Scientist: The target is a DUF3717 domain-containing protein: MSEISIHELEAAINFWRARSPSSGDELVLCKEASALSKPYALMIVQRQHTLSPDRLDGIAKLAWQSYVHLKNSL

The starting antibody Fv, with its heavy chain (HC) and light chain (LC) each numbered sequentially, is: VH: EVQLVQSGAEVKKPGSSVKVSCKASGGTFSNYPISWVRQAPGQGLEWMGAIFIKYGLLNYAQKFQGRVTITADESTSTAYMELSSLRSEDTAVYYCARGTWFPFLLVYWGQGTLVTVSS VL: NFMLTQPHSVSESPGKTVTISCTRSSGSISSSYVQWYQQRPGSAPTTVIYENNKRPSGVPDRFSGSIDSSSNSASLTISGLKTEDEADYYCQSYDGFGSPAIFGGGTKLTVL

Predicted structure:
């Protein structure tokens, strides 16, 4: 599996936000977007531009894999 | 309704430190990063750094690295920004702002805290 | 890092439409979201546009945002200008690596 860029991870988060939009002023993330936001925050703090898919866990891994699958089916 | 209420104005001497508070109400405090932005008199906006409260992760602008410390206290729903080794150039209004999941999307702003650094 | 360049000032009459530009010096404007903030004199900034073209709750639909990749710029458009729209306006973006927020220099809007 190729490395995930910070741009691709941001795109995945935004994909899930669009499919499960938040309402009201809270702007609450759905579980898939929320799970992906942690590895995204770590990449920002560590100034890392890419992430190995093997470092994703649990819901984050499933959210990423489902995003890639759904994106490619379009 | 999301509200951010900051501590009052401060007058400081060069070489000292200041700690500004930002109390959030409305919503879940830890779900959103808090950013700090300053504005010198007659000048534009300058981002200083942010805390991802949920993860305890910090992102400082390089200009302020080593002088700024950003913290949060979930029990009081309060974020803090401390700036050390103050100079006259640090005279500014300091704002906290709440992002979405992402610290660079500033949606709600505090009222600002004037910090004056004078000899 | 990159710079965001805004005109220093713009003016227009009440009821008319104004557009404020925000040009990115390097890298693509399309690679990152653009926000717009309104700051009235003596007040804190408020967000009028986020994620290029979205309005927070309470911001009227006469405020709109757009991106033009060919000029590498973002624009804030305010139609039906009102005297209360007189303020400083800042664009803001970030680089494609999730680095610190970068603000434009600000534009003073005068409503004559």
């Amino acid at each position: 599996m190729s490395e995930i860029s910070i741009h691709e991870l941001e795109a995945a988060i935004n994909f899930w936000r669009a499919r499960s939009p938040s309402s009201g002023d809270e702007l609450v993330l759905c579980k898939e977007a929320s799970a992906l936001s942690k590895p995204y925050a770590l990449m920002i703090v560590q100034r890392q531009h890419t992430l190995s898919p093997d470092r994703l866990d649990g819901i984050a891994k499933l959210a990423w894999q489902s995003y890639v699958h759904l994106k490619n089916s379009l | 309704e999301v509200q951010l209420v900051q501590s009052g104005a401060e007058v400081k001497k060069p070489g000292s430190s200041v700690k500004v508070s930002c109390k959030a109400s409305g919503g879940t405090f830890s779900n959103y990063p808090i950013s700090w932005v300053r504005q010198a008199p007659g000048q534009g906006l300058e981002w200083m750094g942010a805390i991802f409260i949920k993860y305890g992760l910090l992102n400082y602008a390089q200009k302020f690295q080593g002088r700024v410390t950003i913290t949060a206290d979930e029990s009081t729903s309060t974020a803090y920004m401390e700036l050390s080794s103050l100079r006259s150039e640090d005279t500014a209004v300091y704002y906290c702002a709440r992002g979405t999941w992402f610290p660079f999307l500033l949606v709600y702003w505090g009222q600002g805290t004037l910090v004056t650094v004078s000899s | 890092n990159f710079m965001l360049t805004q005109p220093h000032s713009v003016s227009e009459s009440p009821g008319k439409t104004v557009t404020i530009s925000c040009t990115r010096s390097s890298g693509s404007i399309s690679s990152s979201y653009v926000q717009w903030y309104q700051q009235r004199p003596g007040s804190a900034p408020t967000t009028v546009i986020y994620e290029n073209n979205k309005r927070p709750s309470g911001v009227p639909d006469r405020f709109s945002g757009s991106i033009d990749s060919s000029s590498n710029s973002a624009s804030l458009t305010i139609s039906g200008l009102k005297t209360e729209d007189e303020a400083d306006y800042y664009c803001q973006s970030y680089d494609g690596f999730g680095s610190p927020a970068i603000f434009g220099g600000g534009t003073k809007l005068t409503v004559l």

Colleague: All the structures and binding effects are computed rather than measured, so they may be mistaken.

Scientist: Would LC G96Y tighten or loosen the grip on the target?

Colleague: Tighten it, the predictions say. This CDR-L3 glycine offers only a backbone hydrogen bond to target H7. Tyrosine lies against target I6, H7 and Y40 and hydrogen-bonds to E10, while neighboring LC F97 gains contact with target I44 and R47. The added coverage seems to outweigh the losses, which include the bond from LC Y94 to target E10. This becomes the running best.

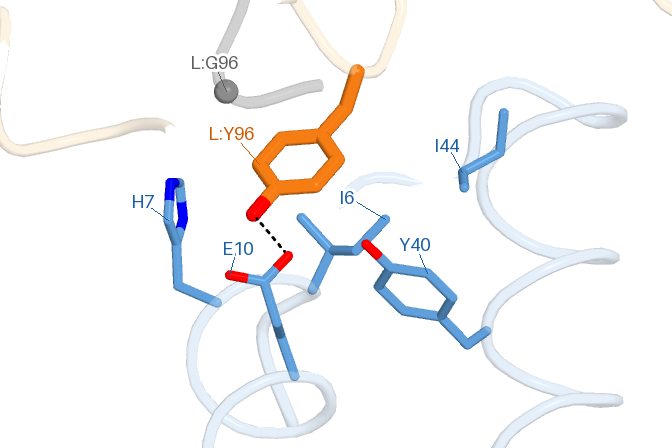
LC G96Y near target I6, H7, E10, Y40 and I44, with the old binder laid onto the new pose, the old side chain gray, the new one orange and target residues blue. In every panel, a dashed line is a polar contact in that particular model; the text counts only contacts that most of the models share.

Scientist: Does HC Y55L+F104P weaken binding?

Colleague: Yes, it is predicted to. In CDR-H2, leucine keeps the tyrosine's contact with target K38 but loses A41 and the hydrogen bond to S37. In CDR-H3, proline gives up the phenylalanine's contact with target I44 and may also constrain the loop. Either mutation could be responsible, and neither is kept.

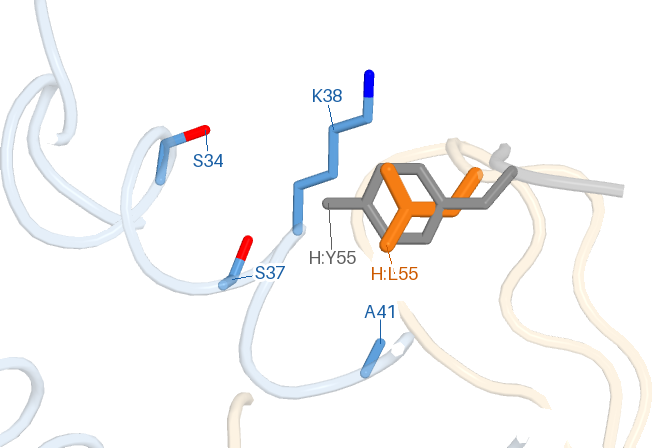
HC Y55L with target S34, S37, K38 and A41.

Scientist: Is the HC F104M variant worth pursuing for binding?

Colleague: Not for binding, which is predicted to stay about the same. Methionine meets target I44 as phenylalanine does, and LC Y94 regains its bond to target E10. A flexible hydrophobic side chain apparently can stand in for the ring. The running best keeps HC F104.

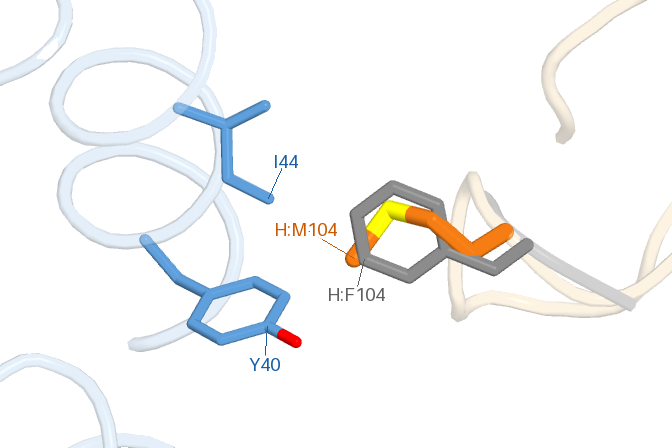
HC F104M with target Y40 and I44.

Scientist: Could HC L57F weaken the interaction with the target?

Colleague: Unlikely; the modelled binding stays similar. Leucine and phenylalanine at this CDR-H2 position both rest against target L42 and V45. The larger ring reaches nothing new on that hydrophobic patch, and leucine stays.

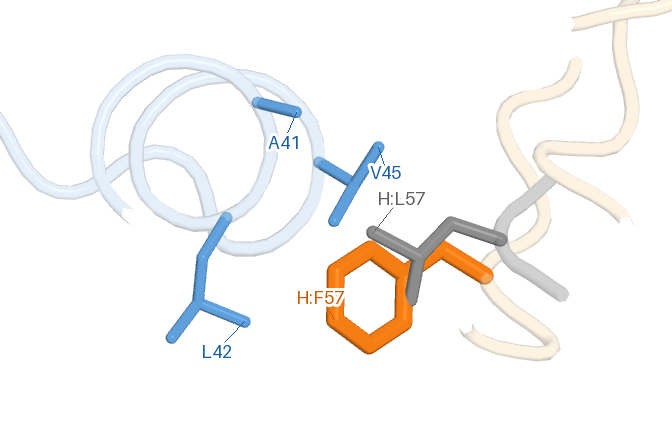
HC L57F with target A41, L42 and V45.

Scientist: Is binding gained or reduced with HC F52M?

Colleague: Neither; it is computed to be about unchanged. The CDR-H2 phenylalanine sits against target A41 and V45, which methionine only grazes. LC Y94 recovers its bond to target E10, so either the changes offset each other or the ring contributes little. The mutation is set aside.

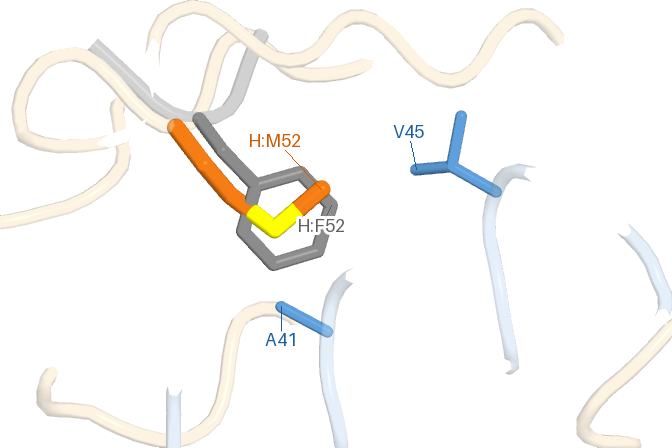
HC F52M with target A41 and V45.

Scientist: Would you class binding with HC T28Y as increased, decreased or unchanged?

Colleague: Essentially unchanged, by prediction. The CDR-H1 threonine makes a backbone hydrogen bond to target E26, whereas tyrosine leans on E26 and V28. That looks like an even trade, and the running best keeps threonine.

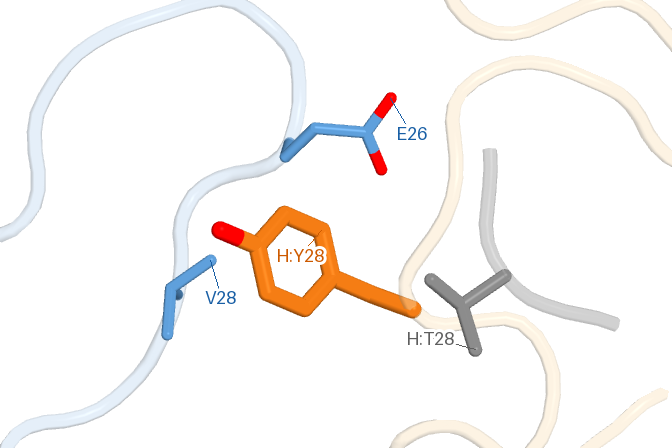
HC T28Y with target E26 and V28.

Scientist: Would HC Y108N tighten or loosen the grip?

Colleague: Neither is expected. The CDR-H3 tyrosine hydrogen-bonds to the backbone of target D25, while asparagine finds no lasting contact. That bond to a target loop probably adds little, perhaps because water can replace it. The running best is unchanged.

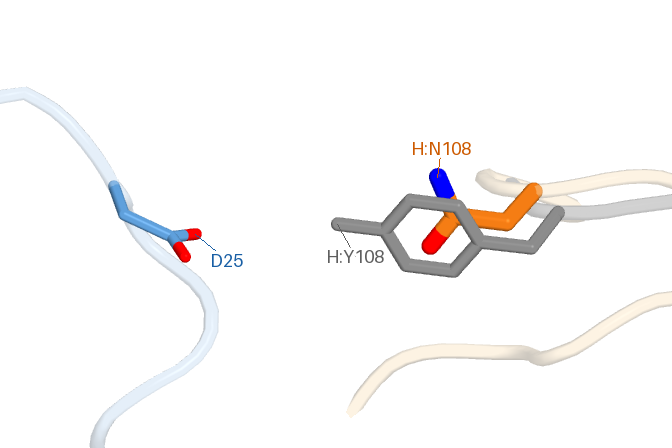
HC Y108N with target D25.

Scientist: Does HC W101S + LC F97H weaken binding?

Colleague: Yes, in the predictions it does. Beforehand, the CDR-H3 tryptophan touches target I13, R17, L29 and Y40, and the CDR-L3 phenylalanine touches target I6, I44, R47, Q48 and H49. The variant cannot be placed reliably on the target, so its contacts are unknown. Smaller, more polar side chains plausibly sacrifice buried surface, but this step cannot apportion the loss. Both mutations are dropped.

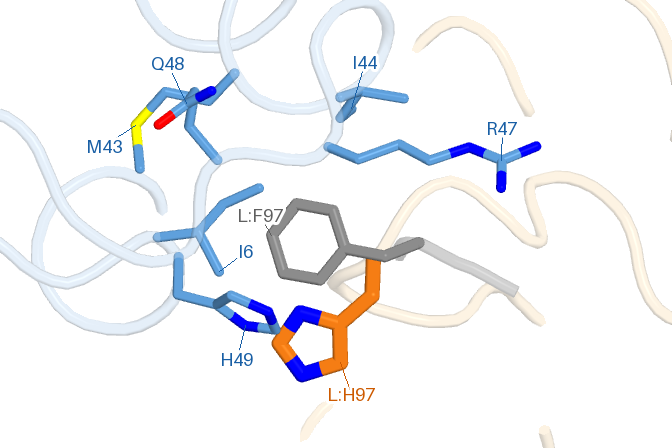
LC F97H with target I6, M43, I44, R47, Q48 and H49.

Scientist: Is HC L58A+W101Y worth pursuing for binding?

Colleague: Yes, it is predicted to bind better. HC position 58, in CDR-H2, only brushes target V45 with either side chain. At HC 101, tyrosine keeps target I13 and R17 but loses L29 and Y40. Meanwhile, HC F102 and LC Y94 gain contact with target E10, and LC F97 loses its backbone bond to target R47. The smaller ring may let its neighbors settle closer, though neither mutation is isolated. Both enter the running best alongside LC G96Y.

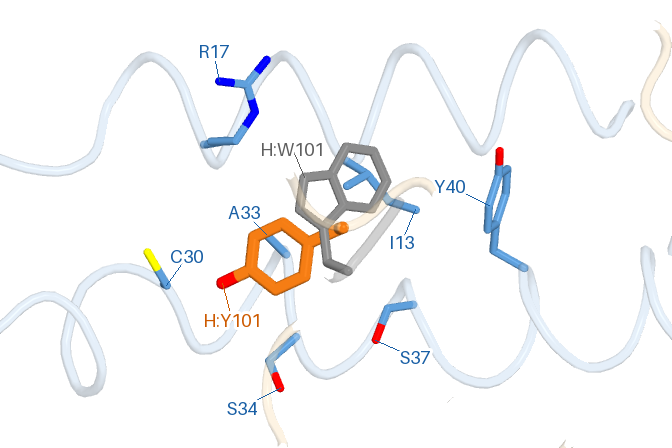
HC W101Y with target I13, R17, C30, A33, S34, S37 and Y40.

Scientist: Could HC F52Y + LC Y96R weaken the interaction?

Colleague: Yes, and the predicted loss is large. Tyrosine at HC 52 touches target V45 as well as A41. Arginine at LC 96 forms a salt bridge with target E10 but loses Y40, and HC K54 and Y55 lose their hydrogen bonds to target S34. These losses may outweigh the gains, but this step alone cannot say which mutation is responsible. Neither is carried forward.

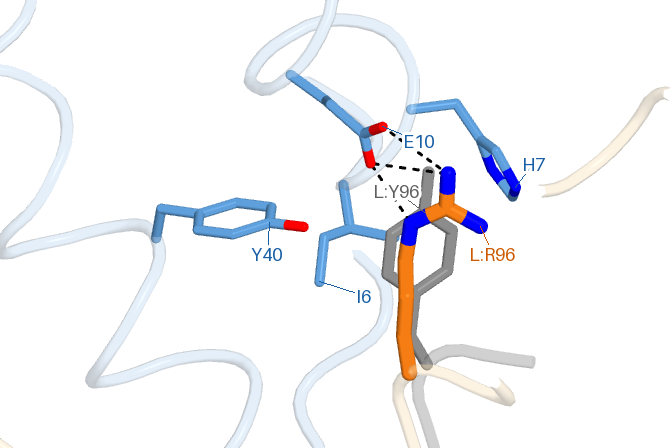
LC Y96R with target I6, H7, E10 and Y40.

Scientist: Is binding gained or reduced with HC Y101D?

Colleague: Reduced, as modelled. Tyrosine lies against target I13 and R17; aspartate makes a salt bridge with R17 but leaves I13. HC Y55 also loses its bond to target S37. The charge pair probably cannot repay the lost ring contact and the cost of stripping water from a carboxylate. Tyrosine stays.

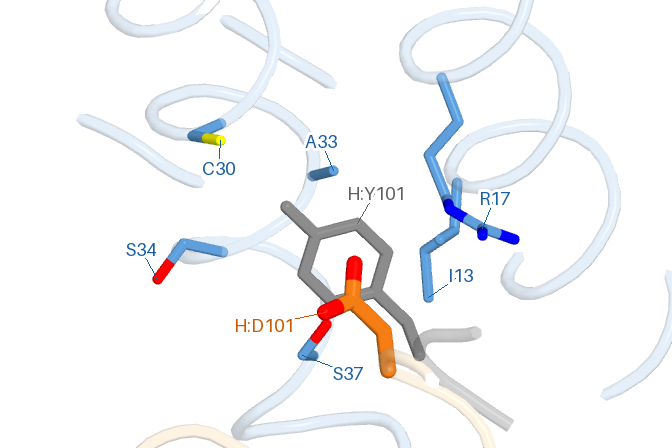
HC Y101D with target I13, R17, C30, A33, S34 and S37.

Scientist: Classify binding with LC Y96R alone as increased, decreased or unchanged.

Colleague: Decreased, by prediction. Arginine pairs with target E10 and reaches I44, but gives up H7 and Y40, while LC F97 loses target I44. An aromatic ring seems to suit this site better than a flexible, charged side chain. The drop is smaller than with HC F52Y included, suggesting that mutation adds a cost in the pair. The running best keeps LC Y96.

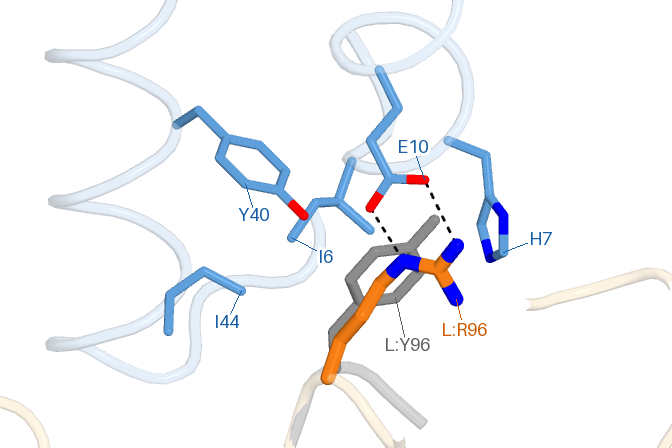
LC Y96R with target I6, H7, E10, Y40 and I44.

Scientist: Would LC Y94T tighten or loosen the grip?

Colleague: It is expected to loosen it. This CDR-L3 tyrosine rests against target E10 and hydrogen-bonds to it, while threonine seems too short to hold any contact. HC Y101 also loses target R17, and contact with target I44 passes from LC F97 to LC Y96. The ring may therefore help position its neighbors, and it is retained.

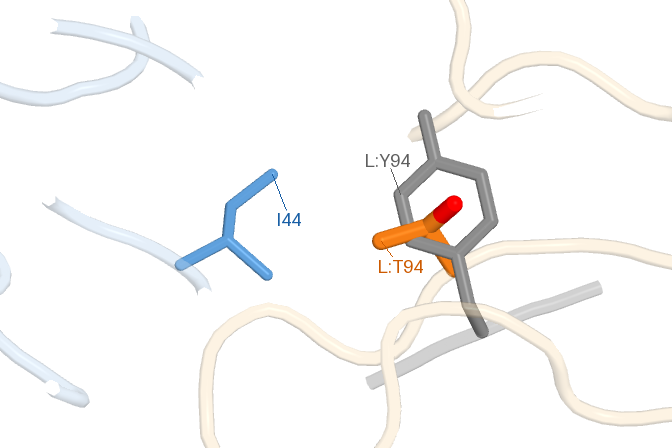
LC Y94T with target I44, the old binder laid onto the new pose.

Scientist: Does HC F102N weaken binding?

Colleague: No, it is predicted to strengthen it greatly. The CDR-H3 phenylalanine touches target E10, I13, N14 and Y40; asparagine instead hydrogen-bonds to Y40. HC T100 gains a bond to the backbone of target L27, and HC Y101 reaches target E10, though CDR-H2 loses some contacts. A compact polar side chain may relieve crowding and let the loop seat better, but the contacts do not fully explain so large a gain. This becomes the running best.

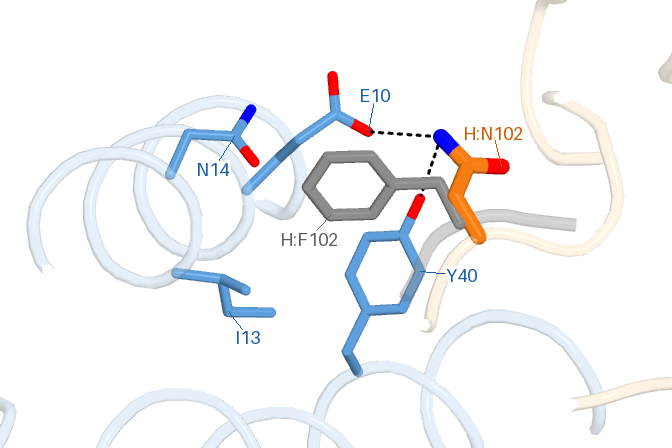
HC F102N with target E10, I13, N14 and Y40.

Scientist: Is the LC G98E variant worth pursuing?

Colleague: Not for binding; the prediction is about the same. The CDR-L3 glycine hardly reaches target R47, whereas glutamate forms a salt bridge with it. LC Y94 also stops resting against target E10. That loss, or competition from water, may cancel the benefit. Glycine stays.

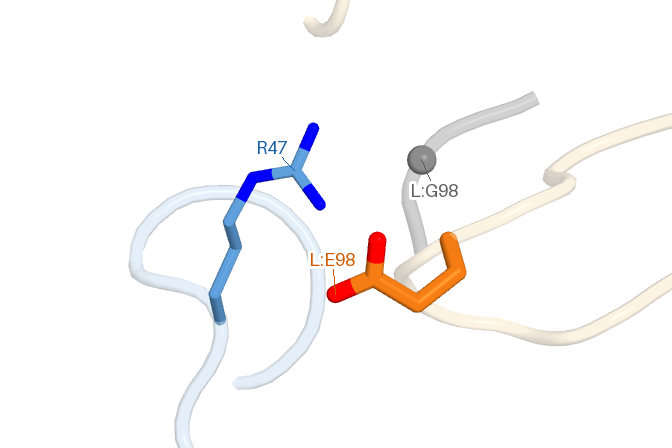
LC G98E with target R47.

Scientist: Could HC Y55T weaken the interaction with the target?

Colleague: Unlikely; it is expected to stay similar. Threonine gives up the tyrosine's bond to target S37 and its contacts with K38 and A41, touching L42 instead. A few contacts disappear elsewhere too, but HC N31 gains a bond to target S34 and HC Y32 to the backbone of target L29, which may compensate. The running best keeps tyrosine.

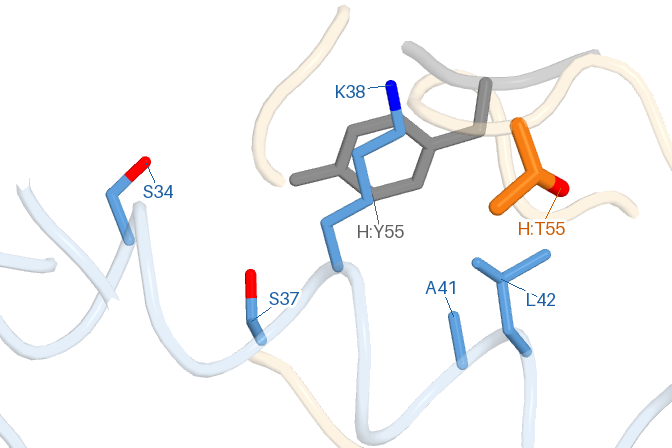
HC Y55T with target S34, S37, K38, A41 and L42.

Scientist: Which design is best overall?

Colleague: The one combining HC L58A+W101Y+F102N with LC G96Y. It is predicted to bind far better than the start, and its interface is modelled with confidence: VH: EVQLVQSGAEVKKPGSSVKVSCKASGGTFSNYPISWVRQAPGQGLEWMGAIFIKYGLANYAQKFQGRVTITADESTSTAYMELSSLRSEDTAVYYCARGTYNPFLLVYWGQGTLVTVSS VL: NFMLTQPHSVSESPGKTVTISCTRSSGSISSSYVQWYQQRPGSAPTTVIYENNKRPSGVPDRFSGSIDSSSNSASLTISGLKTEDEADYYCQSYDYFGSPAIFGGGTKLTVL

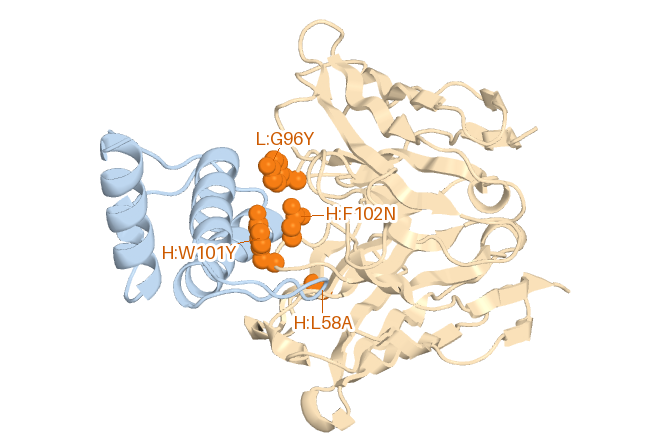
The whole final complex, with the target pale blue, the binder pale orange and the side chains that differ from the start as orange spheres.

Scientist: What does this target want from a binder?

Colleague: The predictions favor an aromatic CDR-L3. LC Y94 and Y96 hydrogen-bond to target E10, and LC Y96 also covers target I6, H7 and Y40. LC F97 spans target I6, I44 and R47 to H49, though its contribution is never isolated. In CDR-H3, they favor a ring at HC 101 against target I13 and R17, beside a small polar asparagine at HC 102 that bonds to target Y40.

Along the target helix from A41 to V45, the predictions are more tolerant, accepting alternative hydrophobic side chains at HC 52, 57 and 104. The substitutions at HC 28 and 108, beside the target loop, make little computed difference.

They disfavor shortening LC Y94 to threonine, or trading the rings at HC 101 and LC 96 for charges, even complementary ones; none of the added salt bridges comes with better predicted binding. HC F52Y, Y55L, F104P and W101S, and LC F97H, call for caution, though each appears only in a pair. Overall, the predictions favor broad aromatic contact and uncharged hydrogen-bonding groups, with less bulk at HC 102.